The target is the molybdopterin synthase sulfur carrier subunit of Halioglobus japonicus.

Target sequence: MIKVLFFGRVRESLDCAEQAVPFTSGLDLDALQQALIEEGGPSWGDVLTEENMIRAINHEVVDGNPELAEGDEVAFFPPVTGG

Starting nanobody, numbered sequentially: QVQLQESGGGLVQAGGSLTLSCAVSGLTSSNYDAGWFRQAPGKEREFVAAIMAEDDSPYYTDSVKGRFTISRDNAKNTVFLQMNSLKPEDTAVYYCAASDDPGDGLIFTEEGYDYWGQGTQVTVSS

Structure prediction before any mutation:
Amino acid sequence: MIKVLFFGRVRESLDCAEQAVPFTSGLDLDALQQALIEEGGPSWGDVLTEENMIRAINHEVVDGNPELAEGDEVAFFPPVTGG
Amino acid sequence: QVQLQESGGGLVQAGGSLTLSCAVSGLTSSNYDAGWFRQAPGKEREFVAAIMAEDDSPYYTDSVKGRFTISRDNAKNTVFLQMNSLKPEDTAVYYCAASDDPGDGLIFTEEGYDYWGQGTQVTVSS
């Protein structure tokens, strides 16, 4: 299982602080994000496709699309340029 | 009045370690997000690490992966950055920052922080 956390405006917009996603071999961060959208529906798509979403794996900010491992923790943060 | 005062900087050889401290006054202990940023000569200030008020969850930029640890001592209202395995590329002025609007998730950029220290120089020689 992958543990998924949502923070700030992302958490508020989704009304969700935490969710679990089944791990499958070869799963990467983009595929995880897409799976969340498919489970949550259009409103999750509007939030999670926002440009420049900040993503972290195991407490490290990532830039790109790394593969995940069983038991990984993934976090989504709002983009910084709100002002 | 909110004040942040960094200490612990200095000159260290590559592979060495330093601990930075940020004494925080004017904010309630553990009721603020805290971060460390650094600015190398000729570069923009960049995110290094943050610790969230909600659960003390730490987050790091990828270039310090496994080498730096942010922590907080709520009894002393002090934030720390333990820096291990230092490299010449870590040479910078390090700034402590705090946000009194915790939980907004804006911990990775300067705009997310309301208060800043004056900075402490870290120099890593080869």

All structures here, and the effect of every substitution, come from a model's predictions rather than from measurements.

Problem: In the nanobody, S57 of CDR2 grazes the target's H59, while F108 of CDR3 packs against the target's I54, V61 and F77. What does S57→Y + F108→L do?

Solution: The model finds this variant less likely to bind and cannot place it confidently. Either substitution could be responsible. The starting sequence remains the working design.

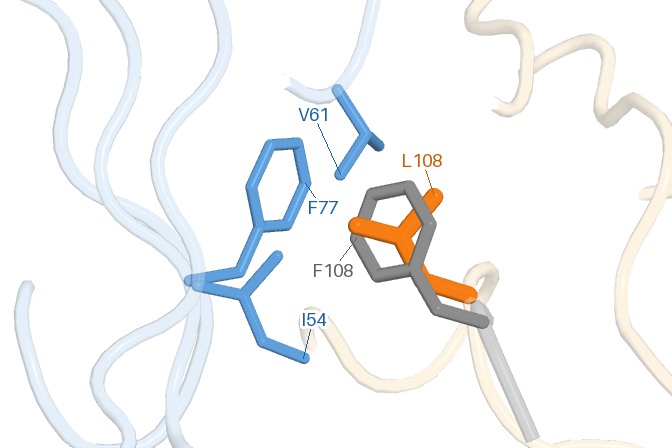
F108→L beside the target's I54, V61 and F77, with the old side chain gray, the new one orange and target residues blue. Each close-up shows one of several predicted models, with close polar atoms joined by dashes; the description keeps to bonds found in a majority of the models.

Problem: How does S57→G + F108→W fare at the same two positions?

Solution: Binding becomes far less likely, by the model, and no reliable pose emerges. Tryptophan may be too bulky, or glycine may loosen CDR2. Neither is kept.

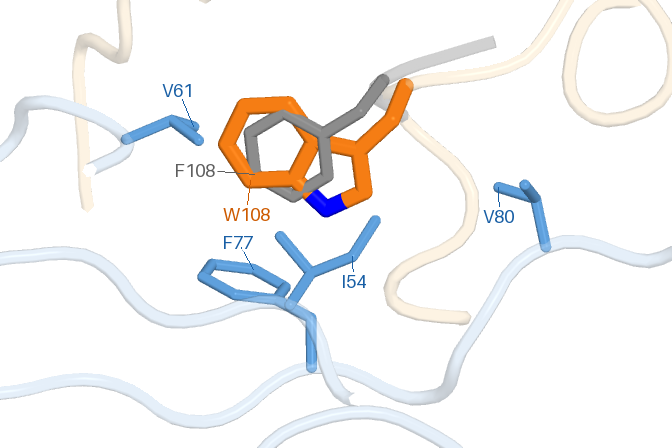
F108→W near the target's I54, V61, F77 and V80.

Problem: Y59 in CDR2 lies against the target's A56, H59 and F77. What follows from Y59→W?

Solution: The variant is more likely to bind, by the model, and becomes the working design. W59 keeps those contacts and adds the target's F7 and A75, so its larger ring probably covers more nonpolar surface. In CDR3, I107 now packs on the target's F77, and E111 on its V80.

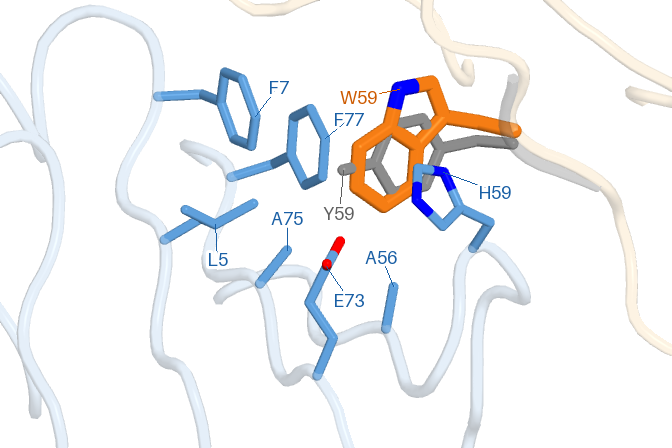
Y59→W among the target's F7, A56, H59, A75 and F77.

Problem: F108 rests on the target's I54, V61 and F77, and E111 on its V80. What about F108→I + E111→Q?

Solution: Predicted binding is much less likely, so both are dropped. I108 touches the same residues, Q111 hydrogen-bonds to the backbone of the target's T81, and the nanobody's D62 and D104 gain backbone bonds to the target's V61 and G8. However, E54 loses its salt bridge to the target's R11, and I107 leaves the target's F77. Those losses may outweigh the gains, though neither substitution can be singled out.

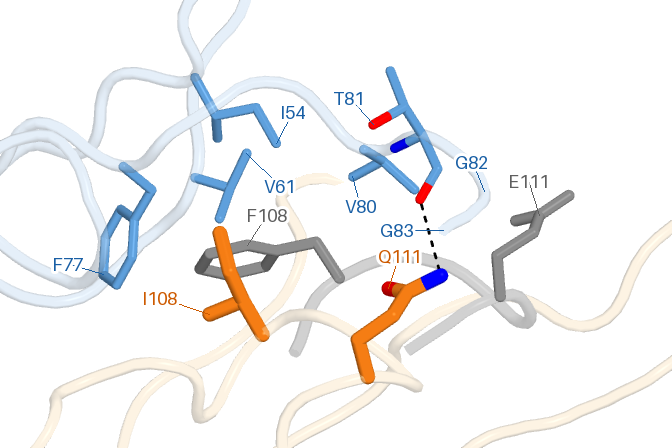
F108→I + E111→Q with the target's I54, V61, F77, V80 and T81.

Problem: E54 in CDR2 forms a salt bridge with the target's R11. What is the effect of E54→R?

Solution: It makes the nanobody less likely to bind, by the model. R54 puts a positive charge close to R11, presumably turning attraction into repulsion. Glutamate stays.

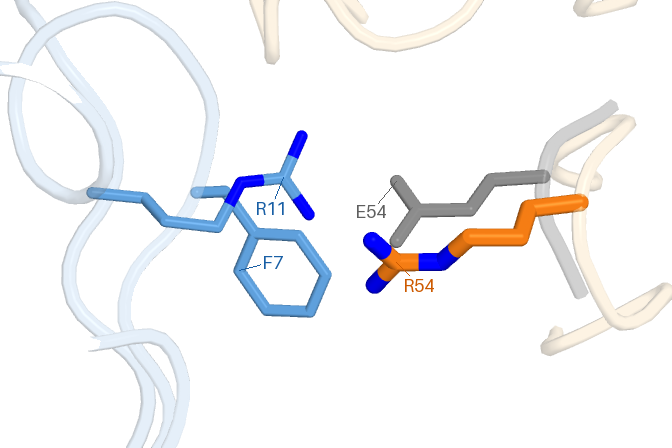
E54→R near the target's F7 and R11.

Problem: The nanobody's W59 covers the target's F7, A56, H59, A75 and F77. How does W59→T compare?

Solution: By the model, this variant is far less likely to bind, and its position on the target is uncertain. Threonine is probably too small to span the patch, and W59 is retained.

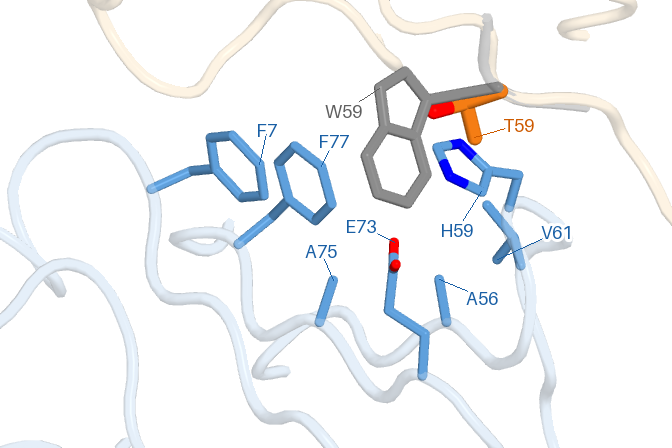
W59→T, overlaid on the earlier design's pose, with the target's F7, A56, H59, A75 and F77.

Problem: D104 in CDR3 only brushes the target's G8, R9 and P78. What comes of D104→T?

Solution: The model rates binding as more likely, and T104 joins the working design. It brushes the same residues just as lightly, so the contacts do not explain the gain.

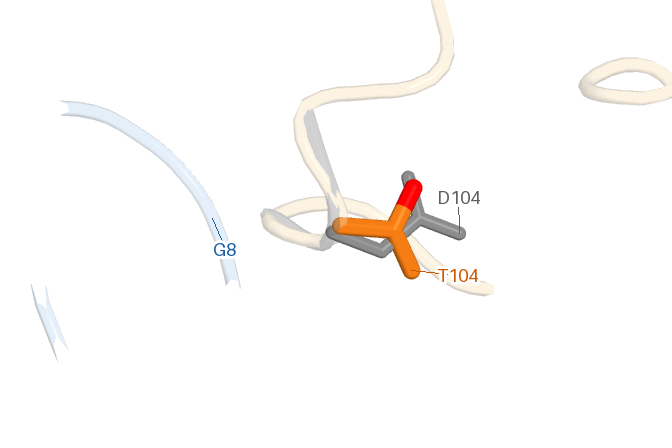
D104→T beside the target's G8.

Problem: M52 in CDR2 packs on the target's F7, and T109 in CDR3 on its V80. What happens with M52→L + T109→H?

Solution: Together they give a variant more likely to bind, by the model, and both are carried forward. L52 still meets F7, while H109 reaches the target's I54 as well as V80. Better packing at either site could contribute, but the pair does not show which matters.

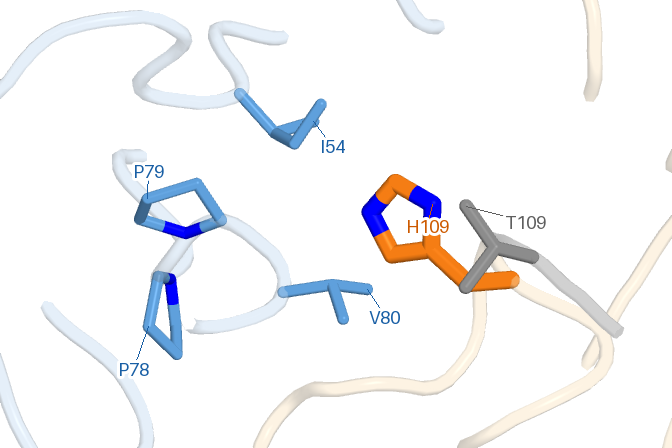
T109→H with the target's I54, P78, P79 and V80.

Problem: G105 in CDR3 makes glancing contact with the target's G8, F77 and P78. What does G105→V do?

Solution: The variant is much less likely to bind, according to the model, which finds no convincing pose. A branched side chain may crowd the target or distort the loop. Glycine remains.

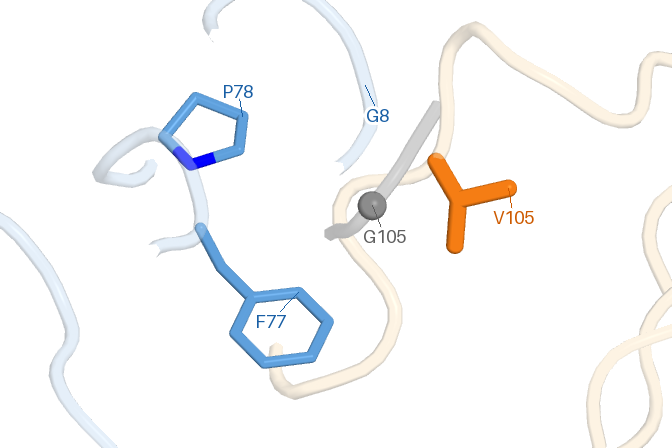
G105→V near the target's G8, F77 and P78.

Problem: The nanobody's H109 leans on the target's I54 and V80. How does H109→N turn out?

Solution: The predicted likelihood of binding is about the same, and the working design keeps histidine. N109 holds V80 but loses I54, suggesting that this extra contact counts for little.

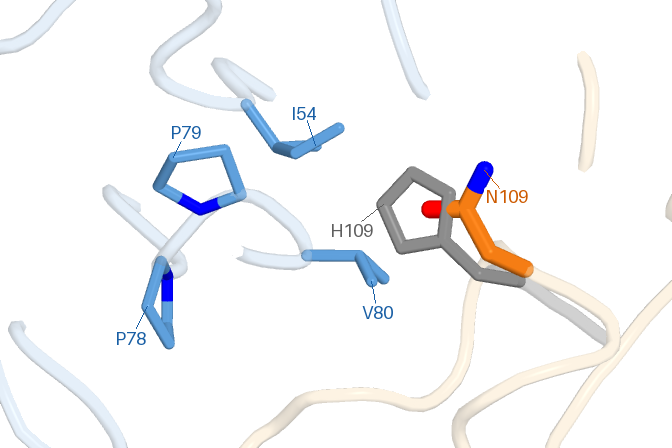
H109→N with the target's I54, P78, P79 and V80.

Problem: The nanobody's E54 pairs with the target's R11, and G105 skims its G8, F77 and P78. What results from E54→D + G105→I?

Solution: The model considers binding far less likely and settles on no clear arrangement, so neither is adopted. Isoleucine is branched like valine, which makes position 105 the likelier cause, although the shorter aspartate might also struggle to reach R11.

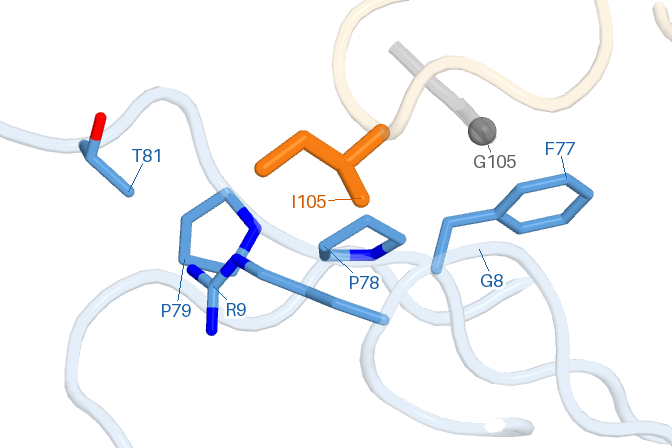
G105→I, overlaid on the earlier design's pose, near the target's G8, R9, F77 and P78.

Problem: In CDR3, L106 packs against the target's P78, and I107 against its F77. What about L106→P + I107→R?

Solution: This pair is far less likely to bind, by the model, and yields no dependable pose. Proline may bend the loop unfavorably, or arginine may bring charge onto a nonpolar surface. Both are set aside.

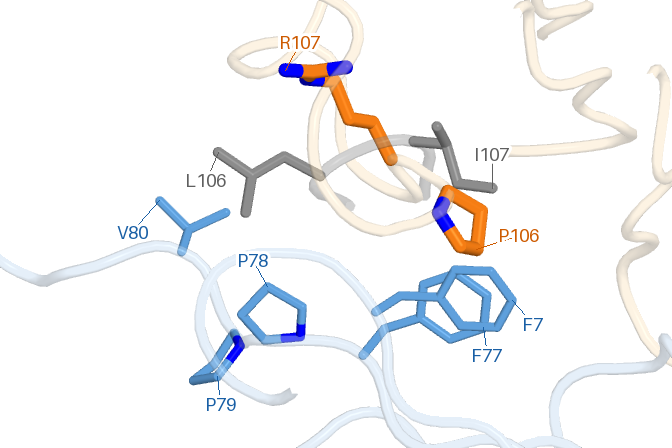
L106→P + I107→R, overlaid on the earlier design's pose, with the target's F7, F77, P78 and V80.

Problem: The nanobody's G105 still sits lightly against the target's G8, F77 and P78. What follows from G105→A?

Solution: The model sees binding as about equally likely, so glycine stays. A105 packs on the target's F7 and F77, and the nanobody's E54 also meets F7, without evident benefit. There seems to be room for a methyl group, but not for a branched side chain.

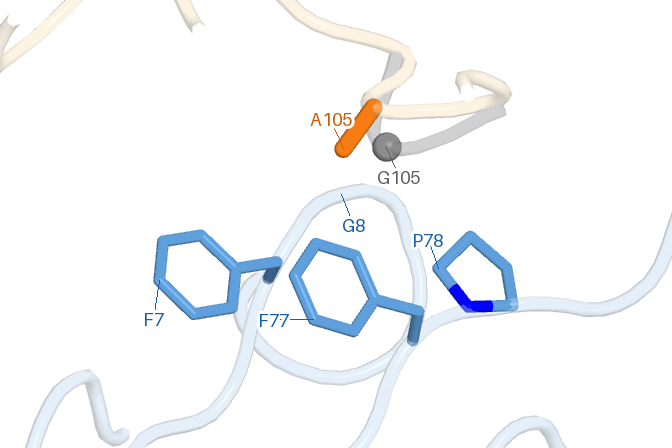
G105→A among the target's F7, G8, F77 and P78.

Problem: The nanobody's I107 rests on the target's F77. What is the effect of I107→V?

Solution: Predicted binding is essentially unchanged, as is the working design. V107 makes no consistent target contact, while the nanobody's E54 picks up the target's F7. The isoleucine's contact therefore appears dispensable.

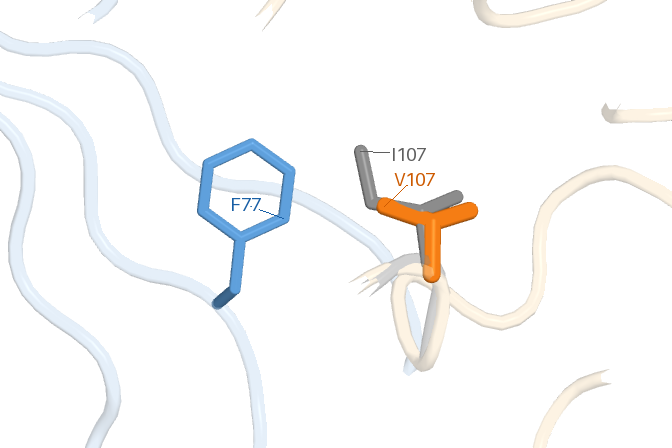
I107→V beside the target's F77.

Problem: The ring of the nanobody's F108 sits among the target's I54, V61 and F77. How does F108→K fare?

Solution: With lysine, the variant is far less likely to bind, by the model, and cannot be positioned with confidence. Losing the ring and placing a charge among hydrophobic residues are both plausible costs. F108 is kept.

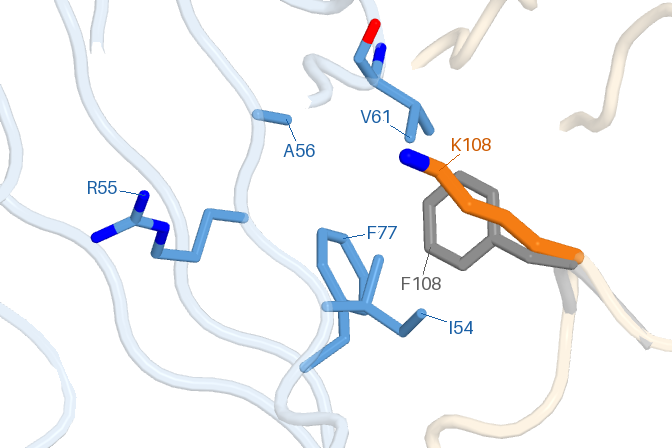
F108→K, overlaid on the earlier design's pose, near the target's I54, V61 and F77.

Problem: With F108 on that same patch of the target, what does F108→L do by itself?

Solution: It leaves the nanobody much less likely to bind, by the model, and is not kept. L108 still touches the target's I54, V61 and F77, so contacts alone do not explain the drop. Phenylalanine's flat ring probably fits in a way that leucine cannot match.

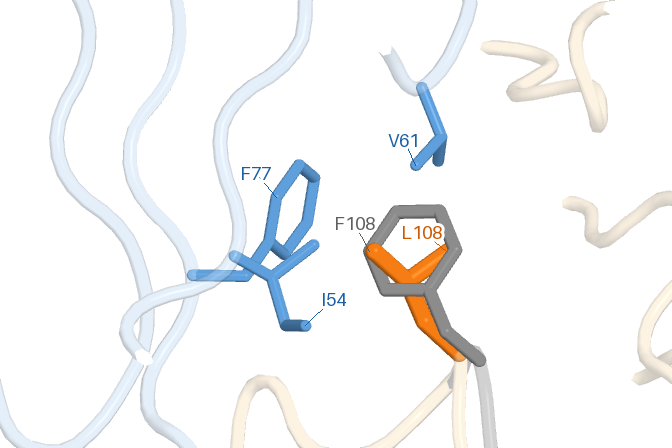
F108→L against the target's I54, V61 and F77.

The best design overall carries M52→L + Y59→W + D104→T + T109→H. By the model, it is far more likely to bind than the starting nanobody, and its interface is predicted with confidence.

Final sequence: QVQLQESGGGLVQAGGSLTLSCAVSGLTSSNYDAGWFRQAPGKEREFVAAILAEDDSPWYTDSVKGRFTISRDNAKNTVFLQMNSLKPEDTAVYYCAASDDPGTGLIFHEEGYDYWGQGTQVTVSS

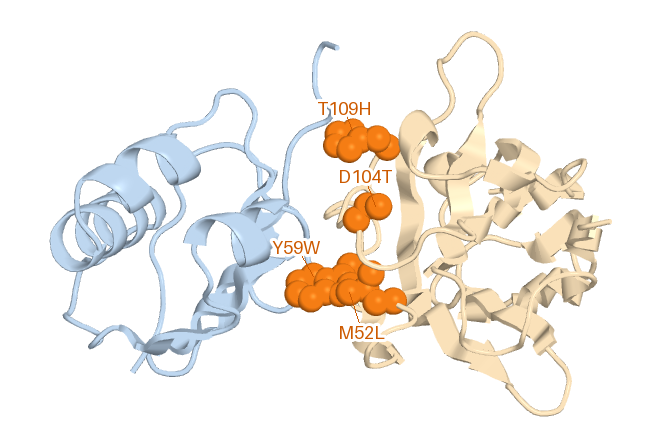
The whole final complex, with the target pale blue, the nanobody pale orange and side chains that differ from the start as orange spheres.

The predictions favor a binder that sets two aromatic side chains on the hydrophobic surface around the target's F77. Tryptophan at nanobody position 59 extends across the target's F7, A56, H59 and A75, while phenylalanine at 108 fits against its I54 and V61. Every variant replacing F108 fares worse, including one with tryptophan, though only leucine and lysine are tested alone.

Around this core, the predictions favor glutamate at nanobody position 54 facing the target's R11, glycine or alanine at 105, and threonine over aspartate at 104. The nanobody's P58 and Y60 make backbone hydrogen bonds to the target's H59, with Y60 also bonding to V61. Its L52, K65 and L106 pack on the target's F7, E60 and P78, respectively. Position 107 tolerates isoleucine or valine, and 109 histidine or asparagine.

The model's results argue against a small residue at 59, an aliphatic or positively charged one at 108, a branched one at 105, and a positive charge facing the target's R11.